The target is an HTH domain-containing protein from Morganellaceae.

Target sequence: MAIKLMVLGREGIFVALFTQQRLNQIFASILDEVVPQDELAKRFSVSTRTIRSDINEINALIQNYSAHILYERGHGYRLKVDDEALFAKLTQ

Starting nanobody binder, numbered sequentially along the chain: EVQLVESGGGLVQAGESLRLSCAASGSISSAKIVGWYRQPPGKQREGVAAIIRYFGPVYAESVKGRFAISKANAKNTVYLQMNSLRPEDTAVYYCKVSRRSRDYWGQGTQVTVSS

Here is the predicted structure of the unmutated complex.
């Protein structure tokens, strides 16, 4: 798997770790901020149960690369990266 | 709120090098994406190079091997080293930072490569 920069005209970068696009978009959202569960549910028009299931699916992959998305009570989901060099291998 | 100021553009001959700098008014160490875009004369703006948080740099195919993006987190600055410049690299170059679901753009710096 690889992250590929799609630079054609005005298009940005796409994360393509998962076949389901919602998972890619959730992962991208959490890279640089803590995001509340209900905000994710609203953004993608799904239930909070679906968001929890999505997070579990993302965690099943990234835990192999020394990272984990944690639920922070009162704040939302936050990415914790224990080893940045190992995590970077996710896209290699 | 992040303000971006590009510098380092100018007029050069084909085959020469330039180094662009983008000074940010705030921290870029945790930004989702930092990158460079360019708008050639009469064409739409296109991406050139970017660094995605936690992951290494990515490049447009047309600049791979010639351009190198880097960032200095302590200086809140993004760089683009442009080597072996060609006339088709002529464009206004823009710095972009994506942070917390917001995009910030610089005003641009002109790069002109004459044959």
């Amino acid at each position: 798997m690889a992250i590929k920069l799609m630079v054609l005209g005005r298009e940005g970068i796409f994360v393509a770790l998962f076949t389901q696009q919602r998972l890619n978009q959730i992962f991208a959202s959490i890279l640089d901020e803590v995001v509340p569960q209900d905000e994710l549910a609203k953004r993608f028009s799904v239930s909070t149960r679906t968001i929890r299931s999505d997070i579990n699916e993302i965690n099943a992959l990234i835990q192999n690369y020394s990272a984990h998305i944690l639920y922070e009570r009162g704040h939302g989901y936050r990415l914790k990266v224990d080893d940045e060099a190992l995590f970077a291998k996710l896209t290699q | 709120e992040v303000q971006l100021v590009e510098s380092g553009g100018g007029l050069v001959q084909a085959g020469e090098s330039l180094r662009l700098s983008c000074a940010a008014s705030g921290s870029i160490s945790s930004a989702k994406i930092v990158g460079w875009y360019r708008q050639p004369p009469g064409k739409q703006r296109e991406g050139v190079a970017a660094i995605i948080r936690y992951f290494g740099p990515v490049y447009a195919e047309s600049v791979k091997g010639r351009f190198a993006i880097s960032k200095a987190n302590a200086k809140n600055t993004v760089y683009l080293q442009m080597n072996s410049l060609r006339p088709e690299d002529t464009a206004v170059y823009y710095c972009k930072v994506s942070r917390r679901s917001r995009d910030y753009w610089g005003q641009g710096t002109q790069v002109t490569v004459s044959s």

All structures here are computed, and every effect on binding is a prediction drawn from the modelled interface, not a measurement.

## Candidate 1: F55L/S101G

This candidate tries F55L/S101G, and predicted binding drops relative to the starting design, which serves as the parent. The binder's Phe55, in CDR2, packs against the target's helical residues Phe27, Phe87, Ala88, Leu90 and Thr91. The smaller leucine no longer reaches Phe27 or Ala88. In CDR3, glycine lacks the hydroxyl of Ser101, and the hydrogen bond to target Glu33 goes. Either loss could matter.

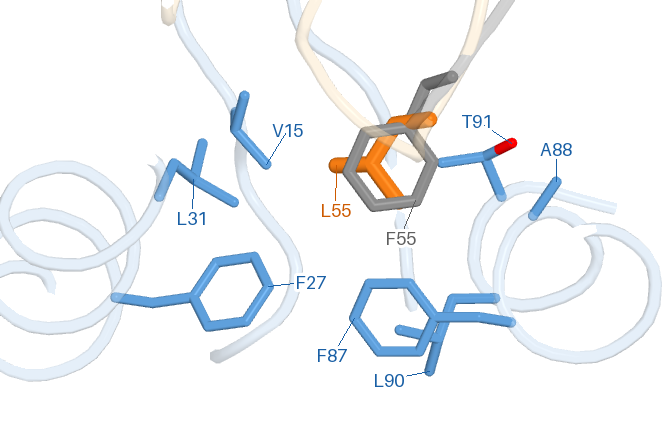
F55L beside target Phe27, Phe87, Ala88, Leu90 and Thr91, with the old side chain gray, the new one orange and target residues blue. These views use one predicted model apiece and draw its polar contacts as dashes; a bond that most other predictions lack is treated as absent in the text.

## Candidate 2: K32F/V58D

With K32F/V58D in place, the binder is predicted to underperform the parent. In CDR1, Phe32 keeps the lysine's contacts with target Leu31 and Asp32 and adds Ile13. In CDR2, Val58 only grazes Ile13, whereas Asp58 sets a charge against the nonpolar Leu8. The pose shifts: binder Ile33 and Ile52 move from target Ile13 to Val7, and binder Arg53 loses its hydrogen bond to the Leu31 backbone. A new backbone bond from Ser101 to target Asp32 apparently does not compensate.

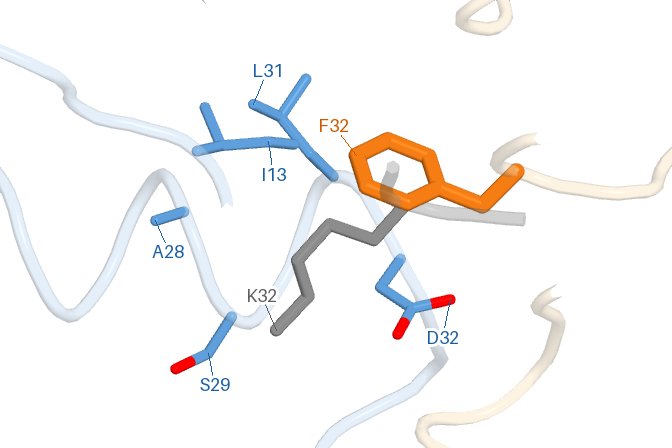
K32F with target Ile13, Leu31 and Asp32.

## Candidate 3: F55V/V58A

Should the binder carry F55V/V58A, its affinity is expected to fall sharply. The model cannot place this candidate reliably, so its contacts are unknown. Both edits shrink CDR2 side chains. Val58 has little contact to give up, so the likelier cause is that valine is too short to fill the hydrophobic site of Phe55.

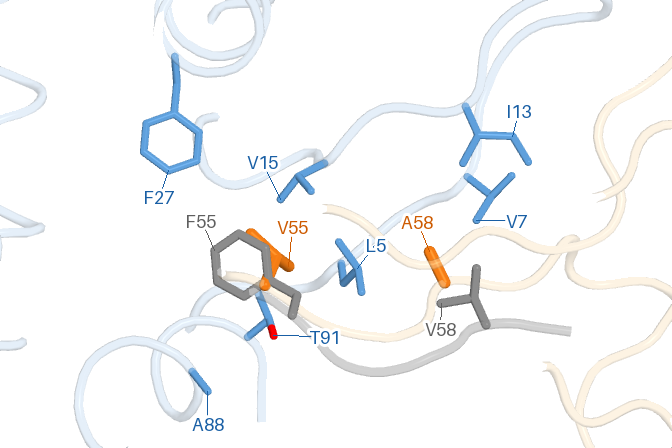
F55V/V58A with target Ile13, Phe27, Ala88 and Thr91.

## Candidate 4: F55W/S101N

Next is F55W/S101N, and modelled binding declines. Asn101 preserves the hydrogen bond to target Glu33. Trp55 keeps Phe27, Ala88 and Thr91, adds Leu5 and Leu31, and hydrogen-bonds to Thr91, but lets go of Phe87 and Leu90. The larger ring may suit that helix less well, though the asparagine's contribution cannot be separated out.

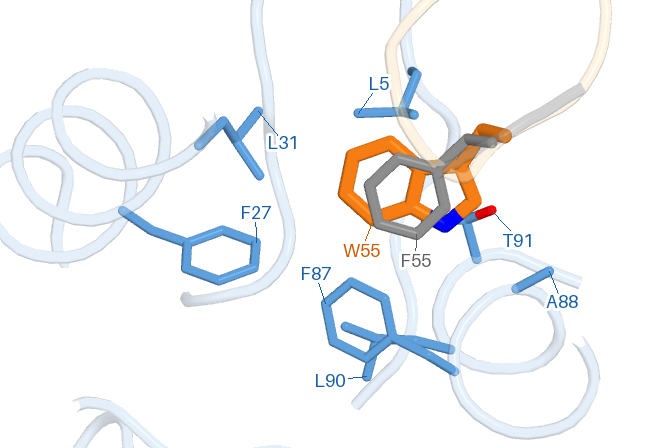
F55W among target Leu5, Phe27, Leu31, Phe87, Leu90 and Thr91.

## Candidate 5: A50V/Y54R

With A50V/Y54R, the binder appears to fall far behind the parent in predicted binding. No dependable pose emerges. In the parent's CDR2, Ala50 rests on target Ile13, while Tyr54 lies against Leu31, Leu79, Val81, Glu84 and Phe87. Arginine puts a charge into this largely nonpolar site, which is probably costly despite the nearby Glu84. Valine might also crowd Ile13.

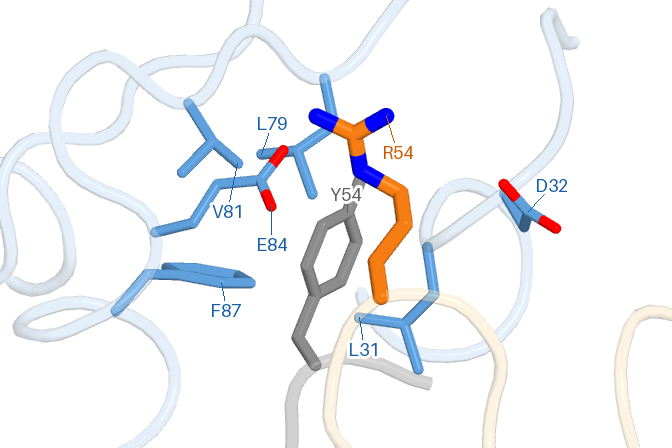
Y54R with target Leu31, Leu79, Val81, Glu84 and Phe87.

## Candidate 6: R99Y/S101D

If the binder takes R99Y/S101D, its computed affinity falls steeply. The model finds no convincing way to dock it. In the parent's CDR3, Arg99 brushes target Asp32 and Ser101 hydrogen-bonds to Glu33. The edits remove a positive charge and add a negative one beside this acidic loop, so repulsion is a plausible explanation.

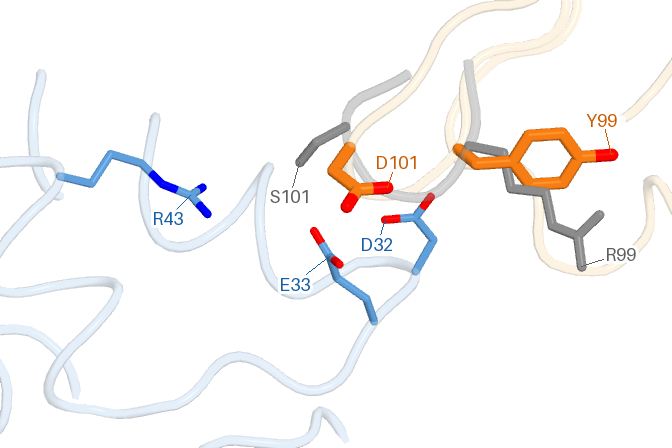
R99Y/S101D laid onto the parent's pose, near target Asp32, Glu33 and Arg43.

## Candidate 7: S98Y/S101Y

This candidate tries S98Y/S101Y, and binding weakens in the model. Neither CDR3 tyrosine finds much to pack against. Ser98 lightly touches target Asp32, but Tyr98 makes no lasting contact, and Tyr101 merely skims Glu33 where serine forms a hydrogen bond. Binder Phe55 also loses target Phe27, suggesting that the added bulk disturbs the fit farther away.

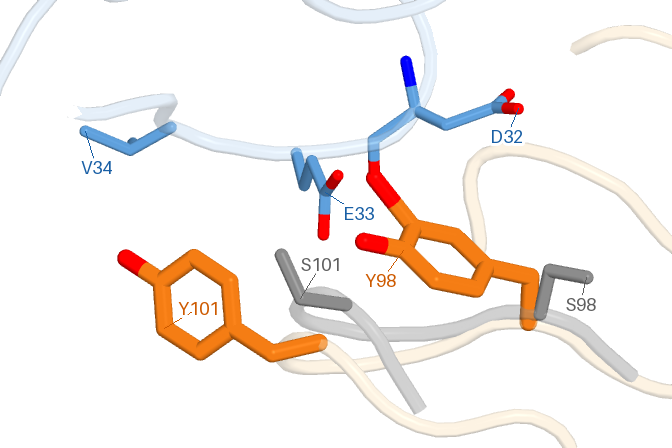
S98Y/S101Y near target Asp32, Glu33 and Val34, with the parent laid onto the new pose.

## Candidate 8: R99D/S101D

With R99D/S101D in place, the binder is predicted to trail the parent by a wide margin. Its position on the target is again unresolved. CDR3 now carries aspartates where the parent approaches target Asp32 and Glu33, consistent with repulsion between like charges. This candidate and candidate 6 both lose Arg99 and gain Asp101, so the two effects remain entangled.

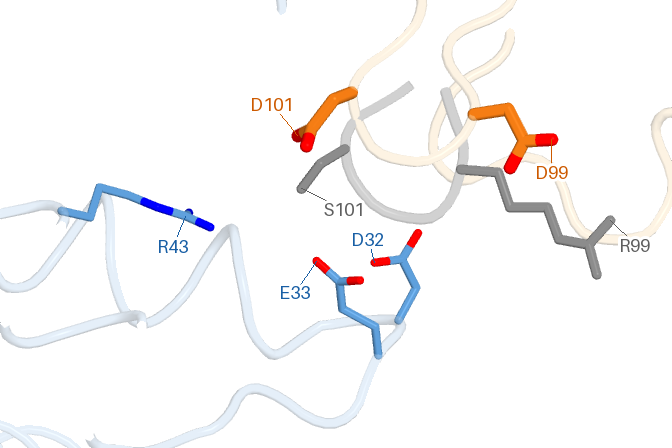
R99D/S101D with target Asp32, Glu33 and Arg43.

## Candidate 9: I33L/R100G

Should the binder carry I33L/R100G, its affinity is expected to rise. In CDR1, Leu33 packs on target Ile13 as isoleucine does. In CDR3, Gly100 gives up the arginine's packing on Glu33 but keeps the hydrogen bond to Asp32, which uses the binder's backbone and needs no side chain. Framework Gln44 gains contact with target Arg10, while binder Tyr54 loses Leu31. These contacts do not clearly explain the gain. Both edits carry forward into the new parent.

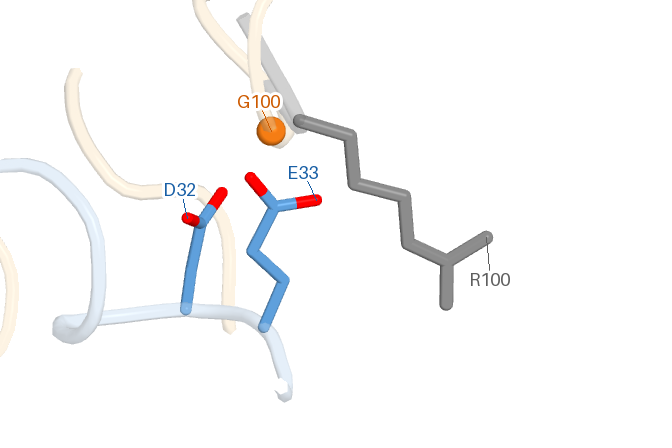
R100G beside target Asp32 and Glu33.

## Candidate 10: F55V/R99T

Next is F55V/R99T, and predicted binding drops heavily. The model settles on no trustworthy pose. In this parent, Phe55 reaches target Met6 as well as its helical partners, while Arg99 only brushes Asp32. The result echoes candidate 3, which shares F55V, and supports a need for the aromatic ring, although losing the charge of Arg99 may contribute.

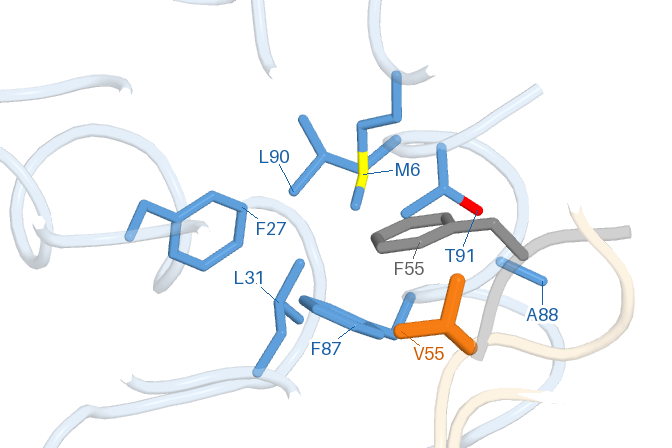
F55V among target Met6, Phe27, Phe87, Ala88, Leu90 and Thr91.

## Candidate 11: G100Q/S101G

With G100Q/S101G in place, the binder is predicted to outbind the parent. Gln100 retains the backbone hydrogen bond to target Asp32. Ser101 hardly meets Glu33 in this parent, and Gly101 makes its own backbone bond to Asp32, perhaps because glycine lets the loop turn more freely.

Elsewhere, framework Tyr37 gains a hydrogen bond to the backbone of target Gly12, and binder Tyr54 and Phe55 both pick up Leu31. Binder Lys32 loses a backbone bond to target Asp32, and Ile52 leaves Met6. S101G also appears in candidate 1, so its value may depend on the edits around it. This candidate becomes the parent.

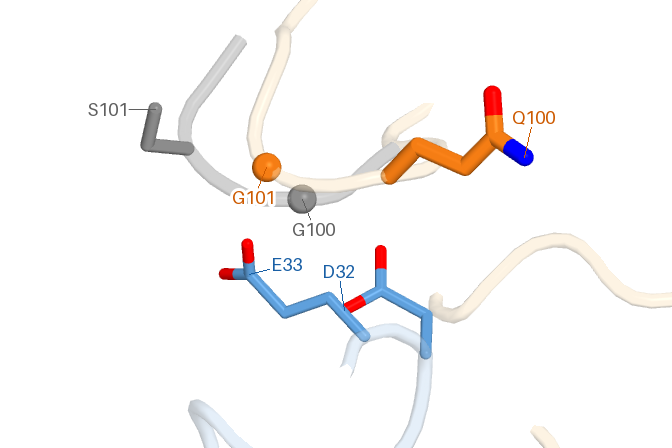
G100Q/S101G beside target Asp32 and Glu33.

## Candidate 12: K32R/I52L

If the binder takes K32R/I52L, its computed affinity falls a long way. Arg32 touches target Leu31 and Asp32 just as lysine does, but Leu52 packs on Met6 instead of Ile13. Binder Tyr37 and Arg53 lose their hydrogen bonds to the target backbone, and Phe55 loses Leu31. Either the bulkier charged group or the altered branching could be unseating the binder.

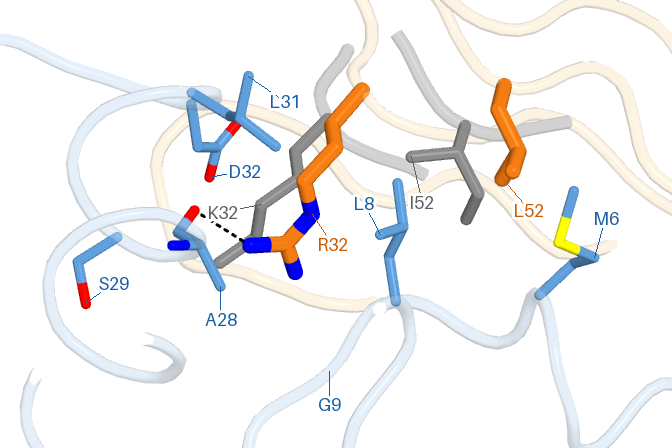
K32R/I52L with target Met6, Leu8, Leu31 and Asp32.

## Candidate 13: K32R/F55L

This candidate tries K32R/F55L, and modelled binding plunges. No pose is credible enough to show new contacts. The parent's Lys32 and Phe55 both touch target Leu31, and Phe55 also spans Met6, Phe27 and the helix around Phe87. Leucine probably underfills that site, as in candidate 1, while the arginine shared with candidate 12 is also suspect.

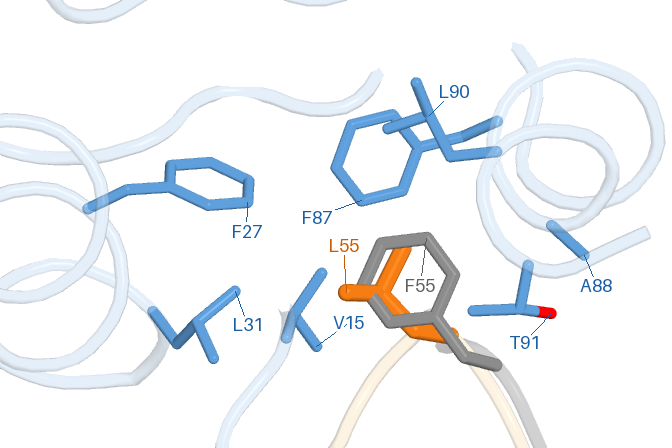
F55L among target Phe27, Leu31, Phe87, Ala88, Leu90 and Thr91.

## Candidate 14: K32R/R53K

With K32R/R53K, the binder appears to lag far behind the parent in predicted binding. Arg32 adds a salt bridge to target Asp32, but Lys53 fails to reproduce the arginine's hydrogen bond to the Leu31 backbone. Framework Tyr37 loses its hold on target Arg10, Glu11 and Gly12. Binder Leu33 gains packing on Ile13, and Ile52 and Val58 on Met6, evidently without making up the difference. Both edits conserve charge, so side-chain shape seems to matter here.

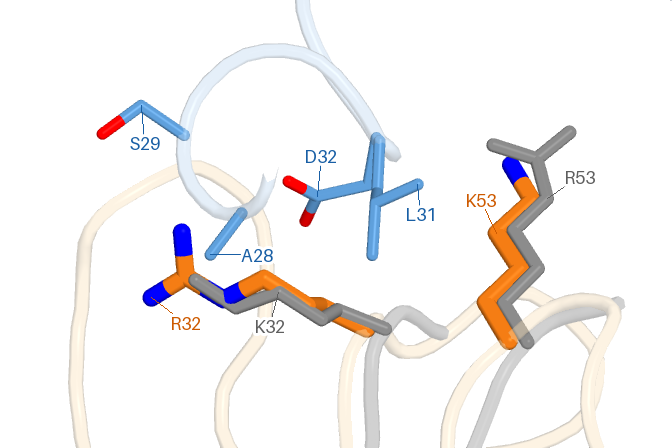
K32R/R53K beside target Leu31 and Asp32.

## Candidate 15: S30I/L33G

Should the binder carry S30I/L33G, its affinity is expected to fall markedly. In CDR1, Ile30 stays as marginal to target Asp32 as serine is. Leu33 only grazes Gly12 and Ile13 in this parent, and glycine makes no stable contact. Binder Ala50 gains Ile13 and Ile52 gains Met6, but Tyr37 loses its bond to Gly12 and Phe55 loses Leu31. The edited residues' own contacts explain little, so Leu33 may help by supporting the loop's shape.

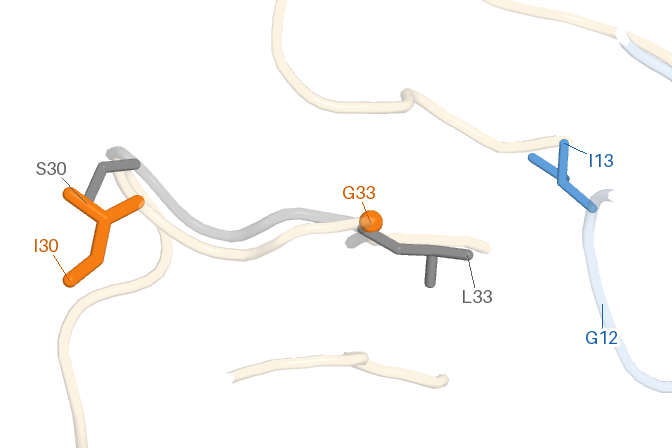
S30I/L33G near target Gly12 and Ile13.

## Candidate 16: I52A/Y54I

This candidate tries I52A/Y54I, and predicted binding drops sharply. The model cannot say where it sits. Alanine probably falls short of target Ile13, which Ile52 covers, and isoleucine lacks the flat ring that Tyr54 lays against Leu79, Val81 and Phe87. With candidate 5, this suggests that the site needs aromatic shape as well as nonpolar character.

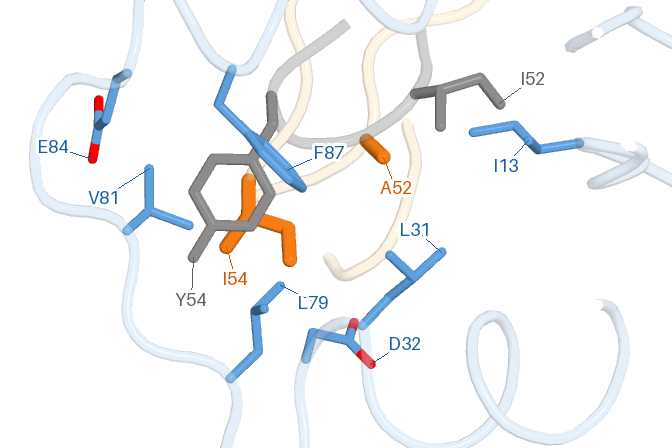
I52A/Y54I with target Ile13, Leu31, Leu79, Val81, Glu84 and Phe87.

## The resulting design

The best design overall is candidate 11, which differs from the start by I33L/R100Q/S101G. Its predicted binding is far better than the starting design's, with moderate confidence in the modelled interface.

Final sequence: EVQLVESGGGLVQAGESLRLSCAASGSISSAKLVGWYRQPPGKQREGVAAIIRYFGPVYAESVKGRFAISKANAKNTVYLQMNSLRPEDTAVYYCKVSRQGRDYWGQGTQVTVSS

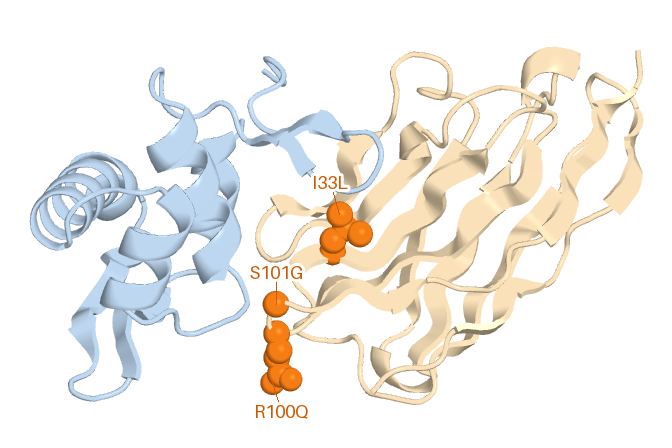
The whole final complex, with the target pale blue, the binder pale orange and side chains that differ from the start as orange spheres.

## What the predictions favor

Every candidate changes two positions, so these preferences are inferences. The predictions favor an aromatic core in CDR2, with Tyr54 against target Leu31, Leu79, Val81, Glu84 and Phe87, and Phe55 against Met6, Phe27, Leu31 and the helix from Phe87 to Thr91. Beside them, the binder does best with Ile52 on Ile13, Arg53 bonded to the Leu31 backbone and nonpolar Val58 on Leu8. In CDR1, they favor Lys32 against target Leu31 and Asp32, and an aliphatic side chain at 33.

At the target's acidic loop, they favor backbone hydrogen bonds to Asp32 from neutral Gln100 and Gly101, with Arg99 retained nearby. The target's Arg10–Gly12 loop is held by framework Tyr37, Gln44 and Trp105 and by CDR3 Lys96, none of which is tested by an edit.

The changes to avoid, on these predictions, are replacing either CDR2 aromatic, putting aspartates or bulky rings into CDR3 near target Asp32 and Glu33, and stripping the side chain from binder position 33. Even conservative swaps at binder positions 32, 52 and 53 occur only in candidates with much weaker predicted binding.